Recognition of a Bacillus WYL domain-containing protein by a minibinder

The surface at issue on this WYL domain-containing protein from Bacillus is made largely of β-strands and their connecting loops. It mixes aliphatic and aromatic side chains with polar ones and extends along a C-terminal tail. A minibinder of 76 residues covers it. The structures described here, and every verdict on whether binding rises, falls or holds steady, are computed rather than measured.

Target sequence: MNTFQLQFQRLLEKDQAAEIIYLASNGELSHRVIHVKEVTPYYIRAYCNLRKTTRTFSLQNILSVFPKQAKRISPHHVAAW

Starting binder sequence: MKVYRLKKENYQVTVAVSEKQKKLLFQVLKEDDGEEYLYRGEVDVDSEYSIDSLDTEKGILTLINKNGKKLEFELN

Modelled complex:
Amino acid sequence: MNTFQLQFQRLLEKDQAAEIIYLASNGELSHRVIHVKEVTPYYIRAYCNLRKTTRTFSLQNILSVFPKQAKRISPHHVAAW
Amino acid sequence: MKVYRLKKENYQVTVAVSEKQKKLLFQVLKEDDGEEYLYRGEVDVDSEYSIDSLDTEKGILTLINKNGKKLEFELN
Repeated sequence: MNTFQLQFQRLLEKDQAAEIIYLASNGELSHRVIHVKEVTPYYIRAYCNLRKTTRTFSLQNILSVFPKQAKRISPHHVAAW
Repeated sequence: MKVYRLKKENYQVTVAVSEKQKKLLFQVLKEDDGEEYLYRGEVDVDSEYSIDSLDTEKGILTLINKNGKKLEFELN
């Protein structure tokens, strides 16, 4: 079972939103806030705040998943050299 | 497109880099005293970066490209 599959199943059971990094079919990376509606071994269906509609997300294209209930803190770019 | 991951102590880090978009996205989850903290960022980049180090005491994530250029992010 895919590790994200289990994570999404727990989020679905808790009715808890998630923040993800998603790779779209056109190759674009983006942060998305989603509300999971269905979990399968290959995809999820979730309401996407960016798209304002329920969409199918392939699990292989989801690169990172964190629960939205985590406290959000903006990191500061300190240095480049 | 490249993805780099690191689990170190109470941190989980994901860095994704798209050369097509010239963009780097990251998410860091920190667990501390039963609380979860999410740090996320998006930075325009001219090259691919990978994870150089994570200083868990200072809360600094350092990324590096093949030319040795570094980017640092303070995780409060």

At the outset, the binder's first three strands lie against target I21, L29, H31, L63, S64 and F66, while its fourth and seventh strands form backbone hydrogen bonds with the tail. Each mutant is made from, and compared with, the best design so far, called the working design.

The first mutant carries Q27H, in the binder's third strand, where the glutamine rests against target I21, H31 and F66 and hydrogen-bonds to S64. It is predicted to bind more tightly and becomes the working design. The histidine contacts target I20, I21 and S64 and hydrogen-bonds to both H31 and S64. Its compact ring probably suits a site that offers polar partners beside nonpolar ones.

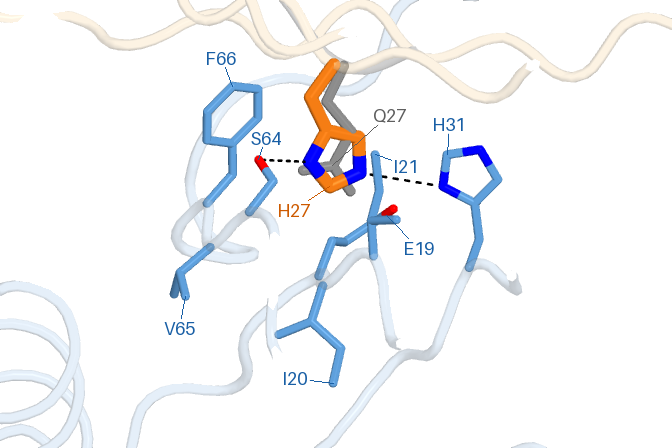
Q27H, with the old side chain in gray, the new one in orange, and target residues including I21, H31 and S64 in blue. In every panel, a dashed line is a polar contact in that particular model; the text counts only contacts that most of the models share.

L38F replaces a fourth-strand leucine that touches target E19 and F66. Predicted binding is essentially unchanged, and the edit is set aside. The phenylalanine keeps both neighbors and reaches target R72, apparently to little effect.

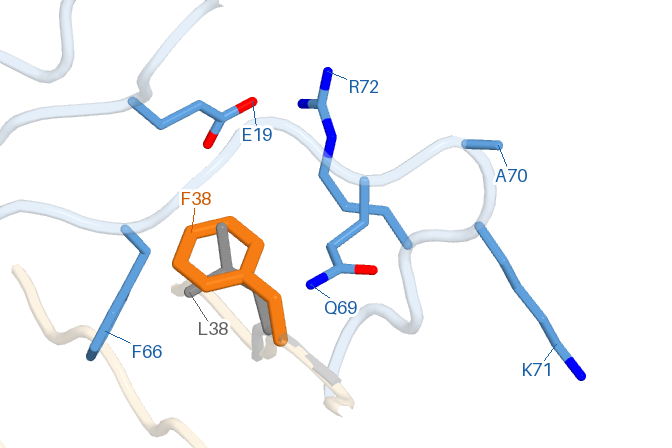
L38F beside target E19, F66 and R72.

E42D and L71M come together. Binder E42 only grazes target H31, and L71, in the seventh strand, has no consistent partner in the working design. The pair is predicted to be harmless but is not kept. The aspartate remains marginal, while the methionine meets target H77 without evident benefit.

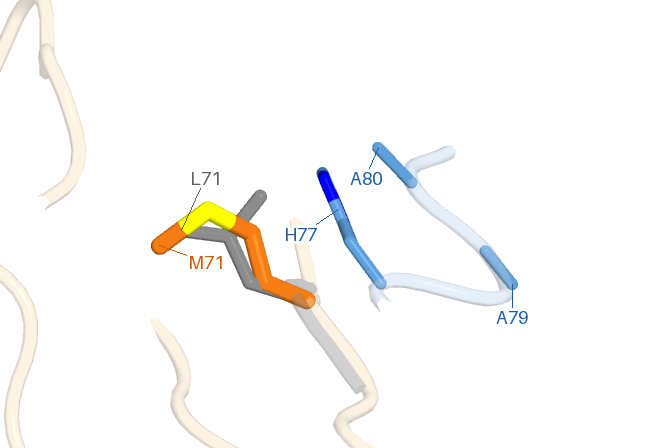
L71M near target H77, A79 and A80.

L71E puts a charge in place of the same unengaged leucine. The modelled interface is about as good as before, so leucine stays. The glutamate hydrogen-bonds to target H77, and binder Y37 picks up target I73. Position 71 seems to accept nonpolar and acidic side chains alike.

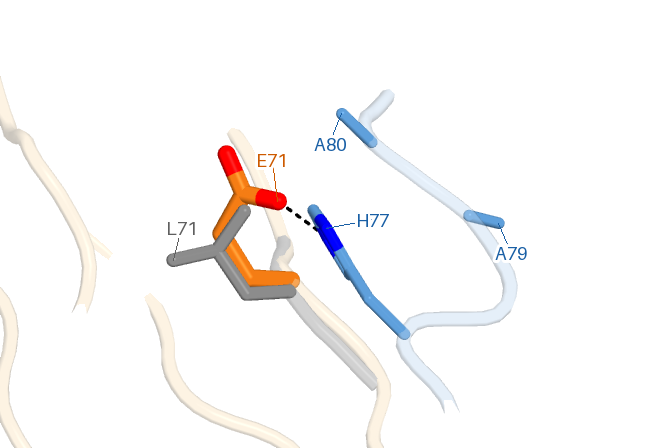
L71E near target H77, A79 and A80.

H27M exchanges the binder histidine that bridges target H31 and S64 for a flexible, nonpolar residue. This mutant is expected to be a weaker binder and is dropped. Methionine lies against target E19, I20, I21, H31 and F66, but the histidine's hydrogen bonds disappear, as does one from the backbone of binder G41 to target H31. Filling the space appears to be a poor substitute for satisfying its polar groups.

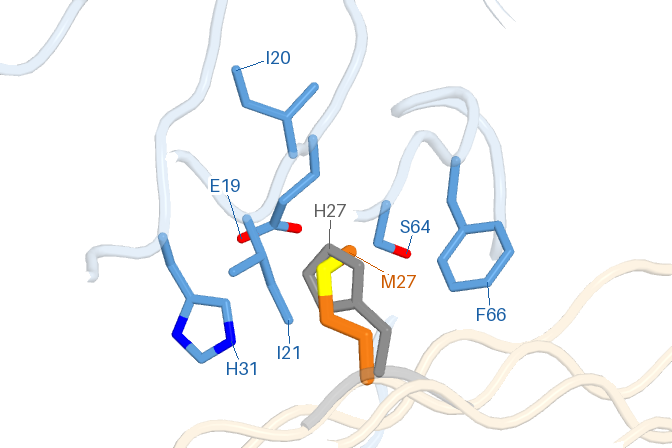
H27M among target I21, H31, S64 and F66.

H27R alters that bridging histidine again, now with V28Y at a neighbor that makes no lasting contact with the target. The modelled interface deteriorates sharply, and neither edit is retained. The binder cannot be placed with confidence, so there are no new contacts to interpret. A long, charged arginine may fit the site badly, but the tyrosine could also be responsible.

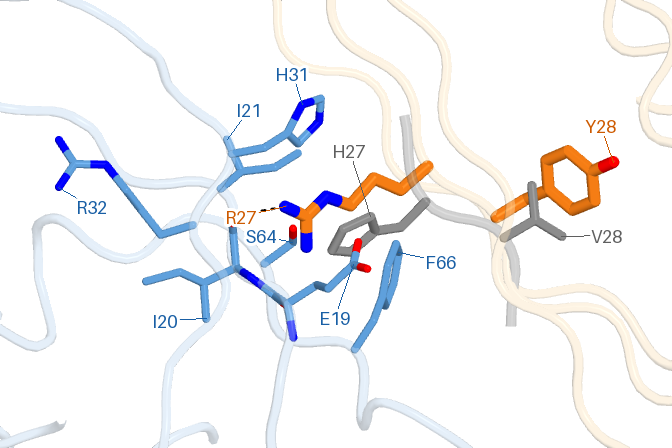
H27R and V28Y, with target I21, H31, R32 and S64.

L38F returns in the company of E36Q. Binder L38 touches target E19 and F66, whereas E36 merely brushes target P67 and Q69. Together the edits are predicted to be helpful, and both enter the working design. F38 sits against target F66, P67 and A70 and makes a backbone hydrogen bond with K71, while Q36 has no settled partner. The seventh strand gains backbone bonds to target H77 and A79, although binder G41 loses its bond to H31. Since L38F alone made no difference, E36Q seems to matter, by itself or in concert with the ring, perhaps by changing how the tail settles.

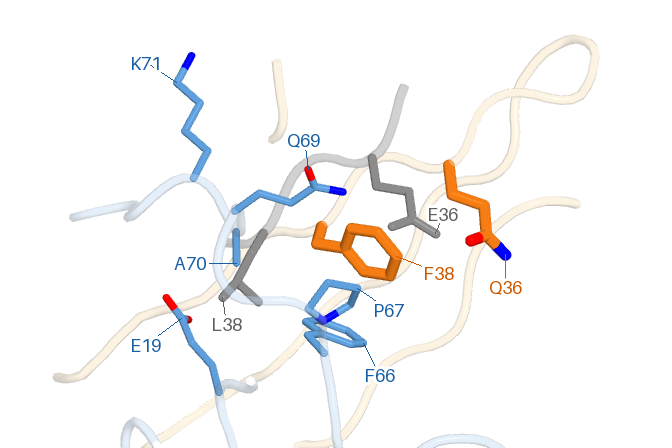
L38F and E36Q alongside target F66, P67, Q69, A70 and K71.

N65D changes a sixth-strand asparagine that has no regular contact with the target. The edit is predicted to be neutral and is left behind. The aspartate is equally uninvolved, which probably explains why its charge is tolerated.

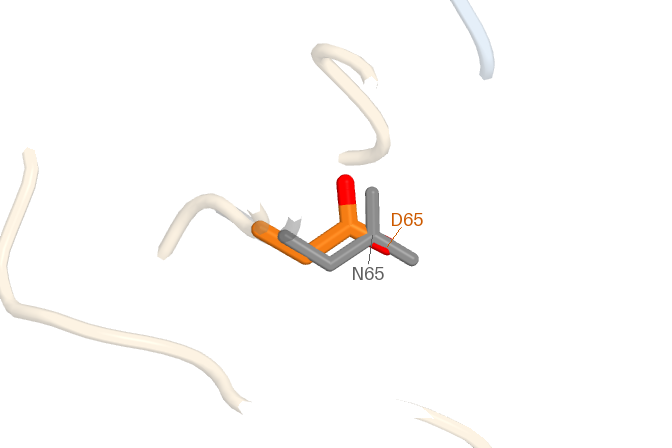
N65D, with no target residue close enough to be drawn.

At the binder's C-terminus, N76W replaces a residue joined to target K71 by a backbone hydrogen bond. The mutant is predicted to bind more weakly, so asparagine remains. Tryptophan finds no stable contact, and although binder E72 now touches target V78, the seventh strand loses its backbone bonds to target H77 and A79. The bulky end residue may disturb the pairing next to it.

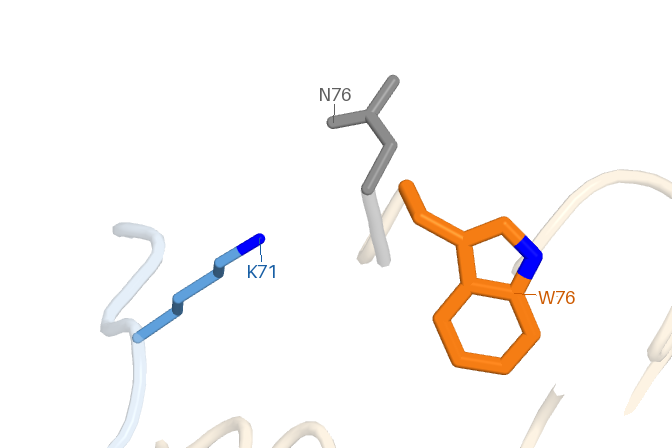
N76W near target K71.

L29F enlarges a third-strand leucine of the binder that leans on target F66. The modelled interface improves, and the edit is carried forward. The phenylalanine has the same partner, suggesting that contact between aromatic rings suits this spot. Wider adjustments may also count: binder Q12 reaches target F66, H27 reaches target E19 and M1 trades target L23 for L63, while binder F38 gives up P67 and A70.

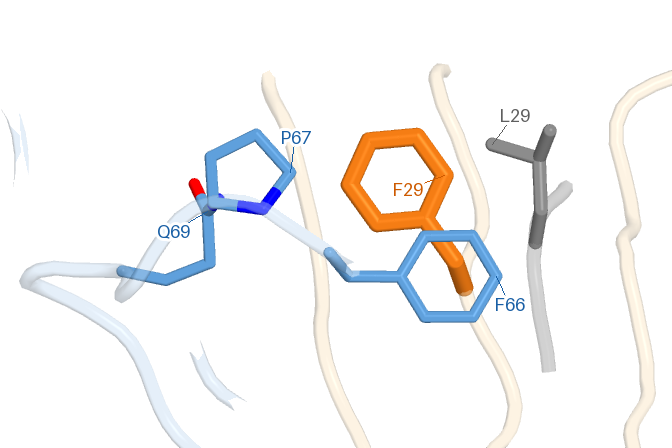
Binder edit L29F beside target F66, P67 and Q69.

K20Q removes the charge from a binder loop residue that hydrogen-bonds to the backbone of target N26. Binding is expected to stay much the same, and lysine is retained. Glutamine makes the same bond, so the positive charge looks dispensable.

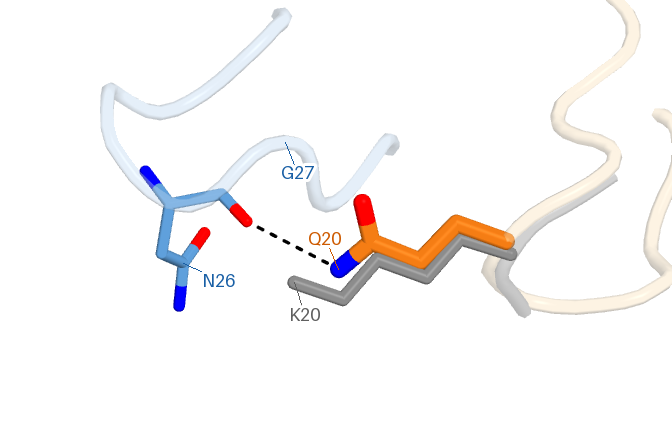
K20Q next to target N26 and G27.

Q21N and F26L trim two binder side chains. Q21 lies against target E28 and hydrogen-bonds to the backbone of target L29, and F26 contacts target P75. The combination is predicted to be harmless, though it is not adopted. N21 keeps E28 but loses the hydrogen bond, L26 only skims target I21 and H31, and binder K20 lets go of N26. New contacts elsewhere, including a hydrogen bond from binder T14 to target S64, may offset these losses.

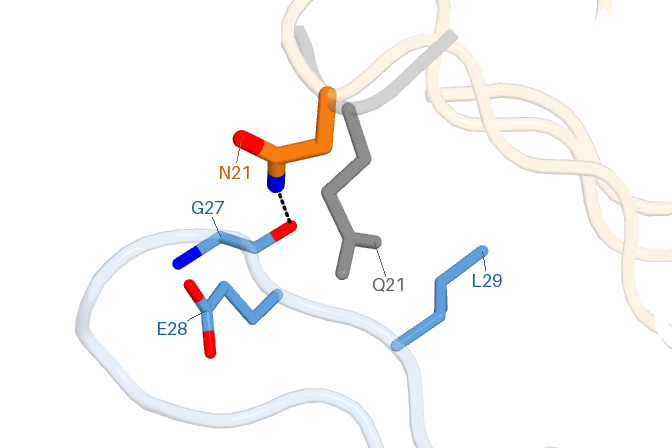
Q21N with target G27, E28 and L29.

Another mutant combines V17E and L25V. Binder V17 hardly reaches target L29, whereas L25 nestles among target I21, L29, S30 and H31. The result is expected to be a much weaker binder and is discarded. E17 stays peripheral and V25 loses only S30, so the contacts scarcely explain the size of the effect. Valine may fill the patch poorly, or glutamate may unsettle the binder's own sheet; the two cannot be separated here.

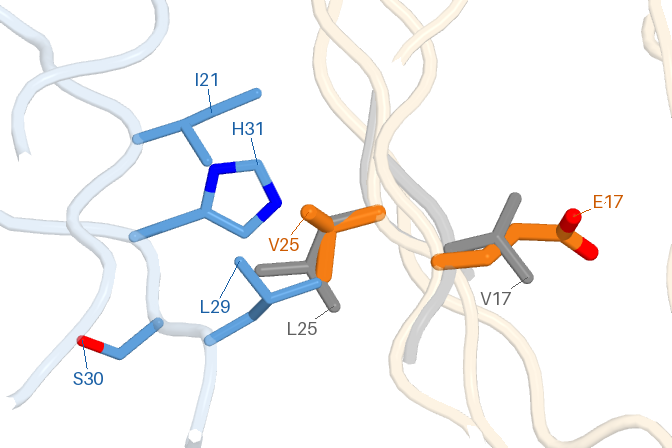
L25V and V17E with target I21, L29, S30 and H31.

Q21Y revisits the loop glutamine that meets target E28 and the backbone of target L29, while D32E lengthens a binder residue with no persistent target contact. This mutant is predicted to bind more tightly and takes over as the working design. The tyrosine spreads across target N26, G27 and E28 and hydrogen-bonds to the N26 backbone. Binder T14 also bonds to target S64, and F29 reaches target P67. Because E32 remains unengaged, the ring's coverage of the turn is the likelier cause, though neither edit is tested alone.

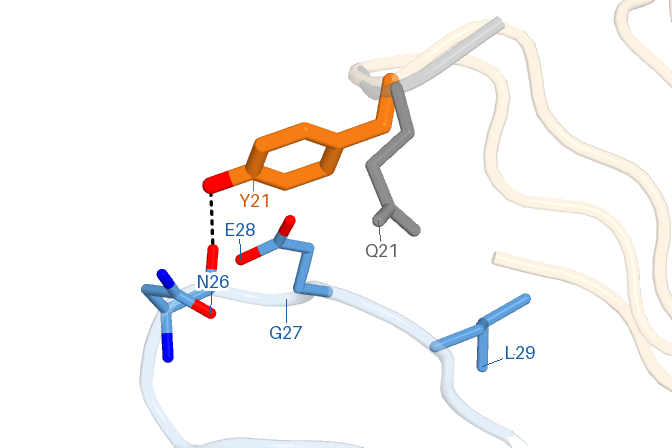
Q21Y beside target N26, G27, E28 and L29.

V13I adds a carbon to a second-strand valine that does not reliably touch the target. The modelled interface neither improves nor deteriorates, and valine stays. Isoleucine finds no partner either, and a lost contact between binder F38 and target R72 seems to cost little.

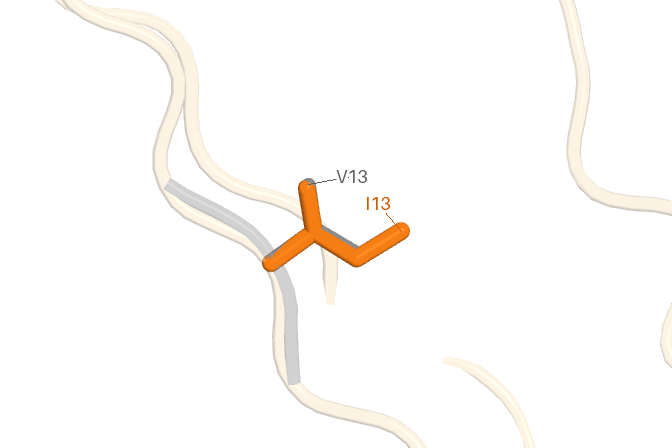
V13I, with no target residue within drawing distance.

S18T and E72A act on separate parts of the interface. Binder S18 touches target L29, while E72 pairs its backbone with target V78 and A79 and rests on W81. The pair is expected to hurt and is rejected. Both new residues preserve those contacts, but binder M1 leaves target L29, and the hydrogen bonds from binder T14 and K20 to target S64 and N26 vanish. These losses suggest a small shift around the branched threonine, although a cost from the alanine cannot be excluded.

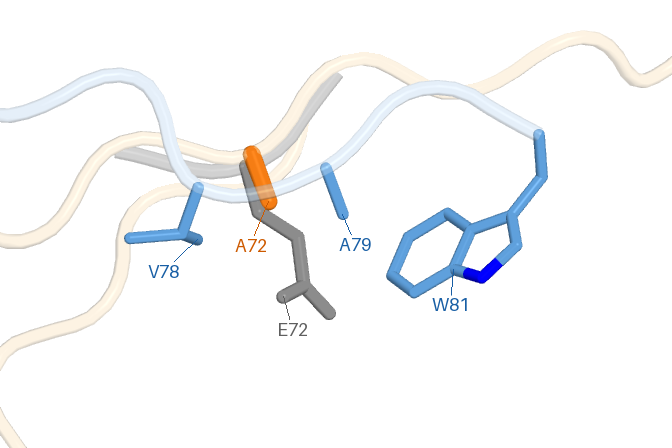
E72A opposite target V78, A79 and W81.

K70Y and E74W put aromatic rings on the seventh strand. Binder K70 contacts target W81 and pairs with its backbone; E74 does the same with target H76 and also touches V78. Computed binding holds level, and the working design stands. Y70 behaves like the lysine, and W74 engages target H76 and H77 through both packing and backbone bonds. Gains and losses may cancel, since binder F73 acquires target P75 and V78 while Y37, Y39 and E72 of the binder each loosen their hold on the tail.

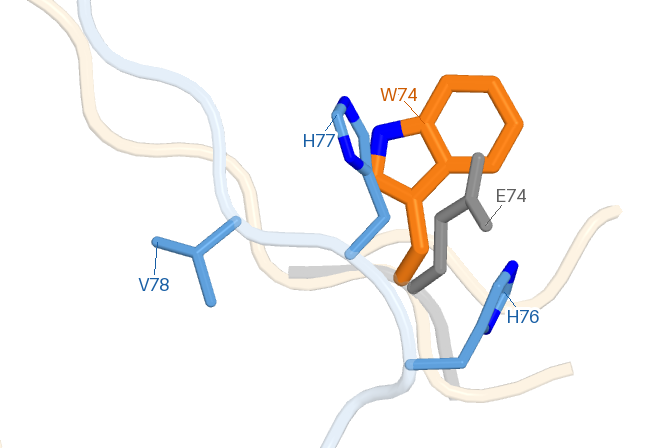
E74W alongside target H76, H77 and V78.

E72L, made alone, replaces the binder glutamate that pairs with target V78 and A79 and lies against W81. It is predicted to be harmless and is not taken up. Leucine contacts V78 and W81 and keeps the backbone bond to V78, though not to A79. The charge thus seems unnecessary, which still leaves open whether a residue as small as alanine would serve.

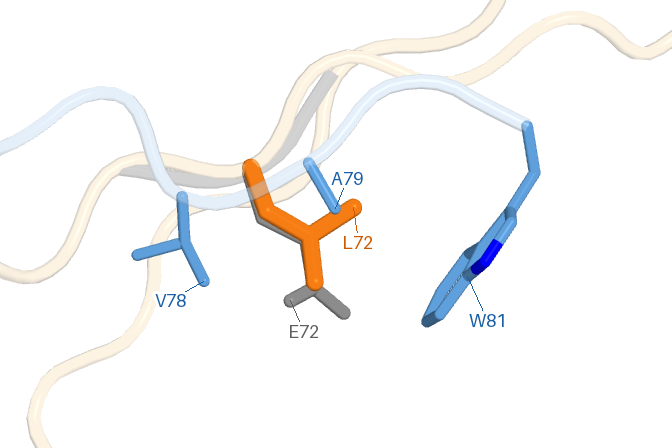
E72L opposite target V78, A79 and W81.

F73Y adds a hydroxyl to the binder ring that meets target H77. No real change in binding is predicted, so phenylalanine remains. The tyrosine touches target P75 as well as H77, a gain perhaps balanced by the loss of the bond between binder T14 and target S64.

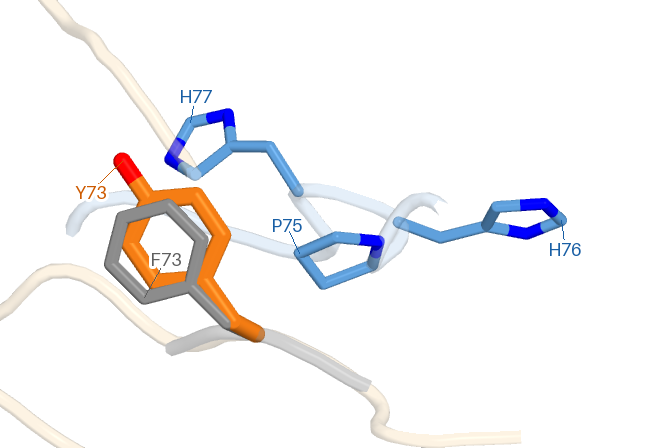
F73Y near target P75, H76 and H77.

The best design overall carries Q21Y, Q27H, L29F, D32E, E36Q and L38F. It is expected to be a far stronger binder than the starting design, and its interface is modelled with confidence.

Final binder sequence: MKVYRLKKENYQVTVAVSEKYKKLLFHVFKEEDGEQYFYRGEVDVDSEYSIDSLDTEKGILTLINKNGKKLEFELN

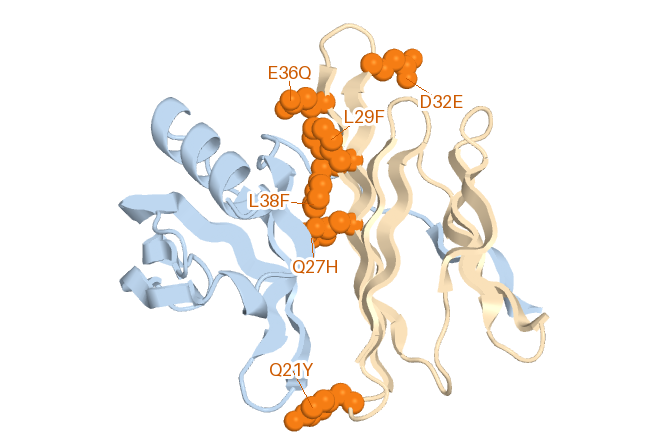
The final complex, with the target in pale blue, the binder in pale orange and the side chains that differ from the start as orange spheres.

Against this target, the predictions favor a binder whose third strand combines close packing with well-placed polar groups. At binder position 27 they prefer histidine, which links target H31 and S64, to glutamine or methionine. They favor phenylalanine at position 29, against target F66 and P67. Tyrosine at 21, over the target's N26 to E28 turn, and glutamine at 36 with phenylalanine at 38 are also favored, although that evidence comes from paired edits. Binder L25 is best left in its patch by target I21 and L29, and the salt bridge from binder R40 to target E19 is present but untested.

Along the target's tail, from H76 to W81, the modelled interface appears to rely on backbone pairing with binder positions 70 to 74, where varied side chains are tolerated and larger ones bring no clear gain. The predictions argue against giving up the hydrogen bonds at position 27, ending the binder with tryptophan or combining S18T with E72A, and most strongly against H27R with V28Y and V17E with L25V.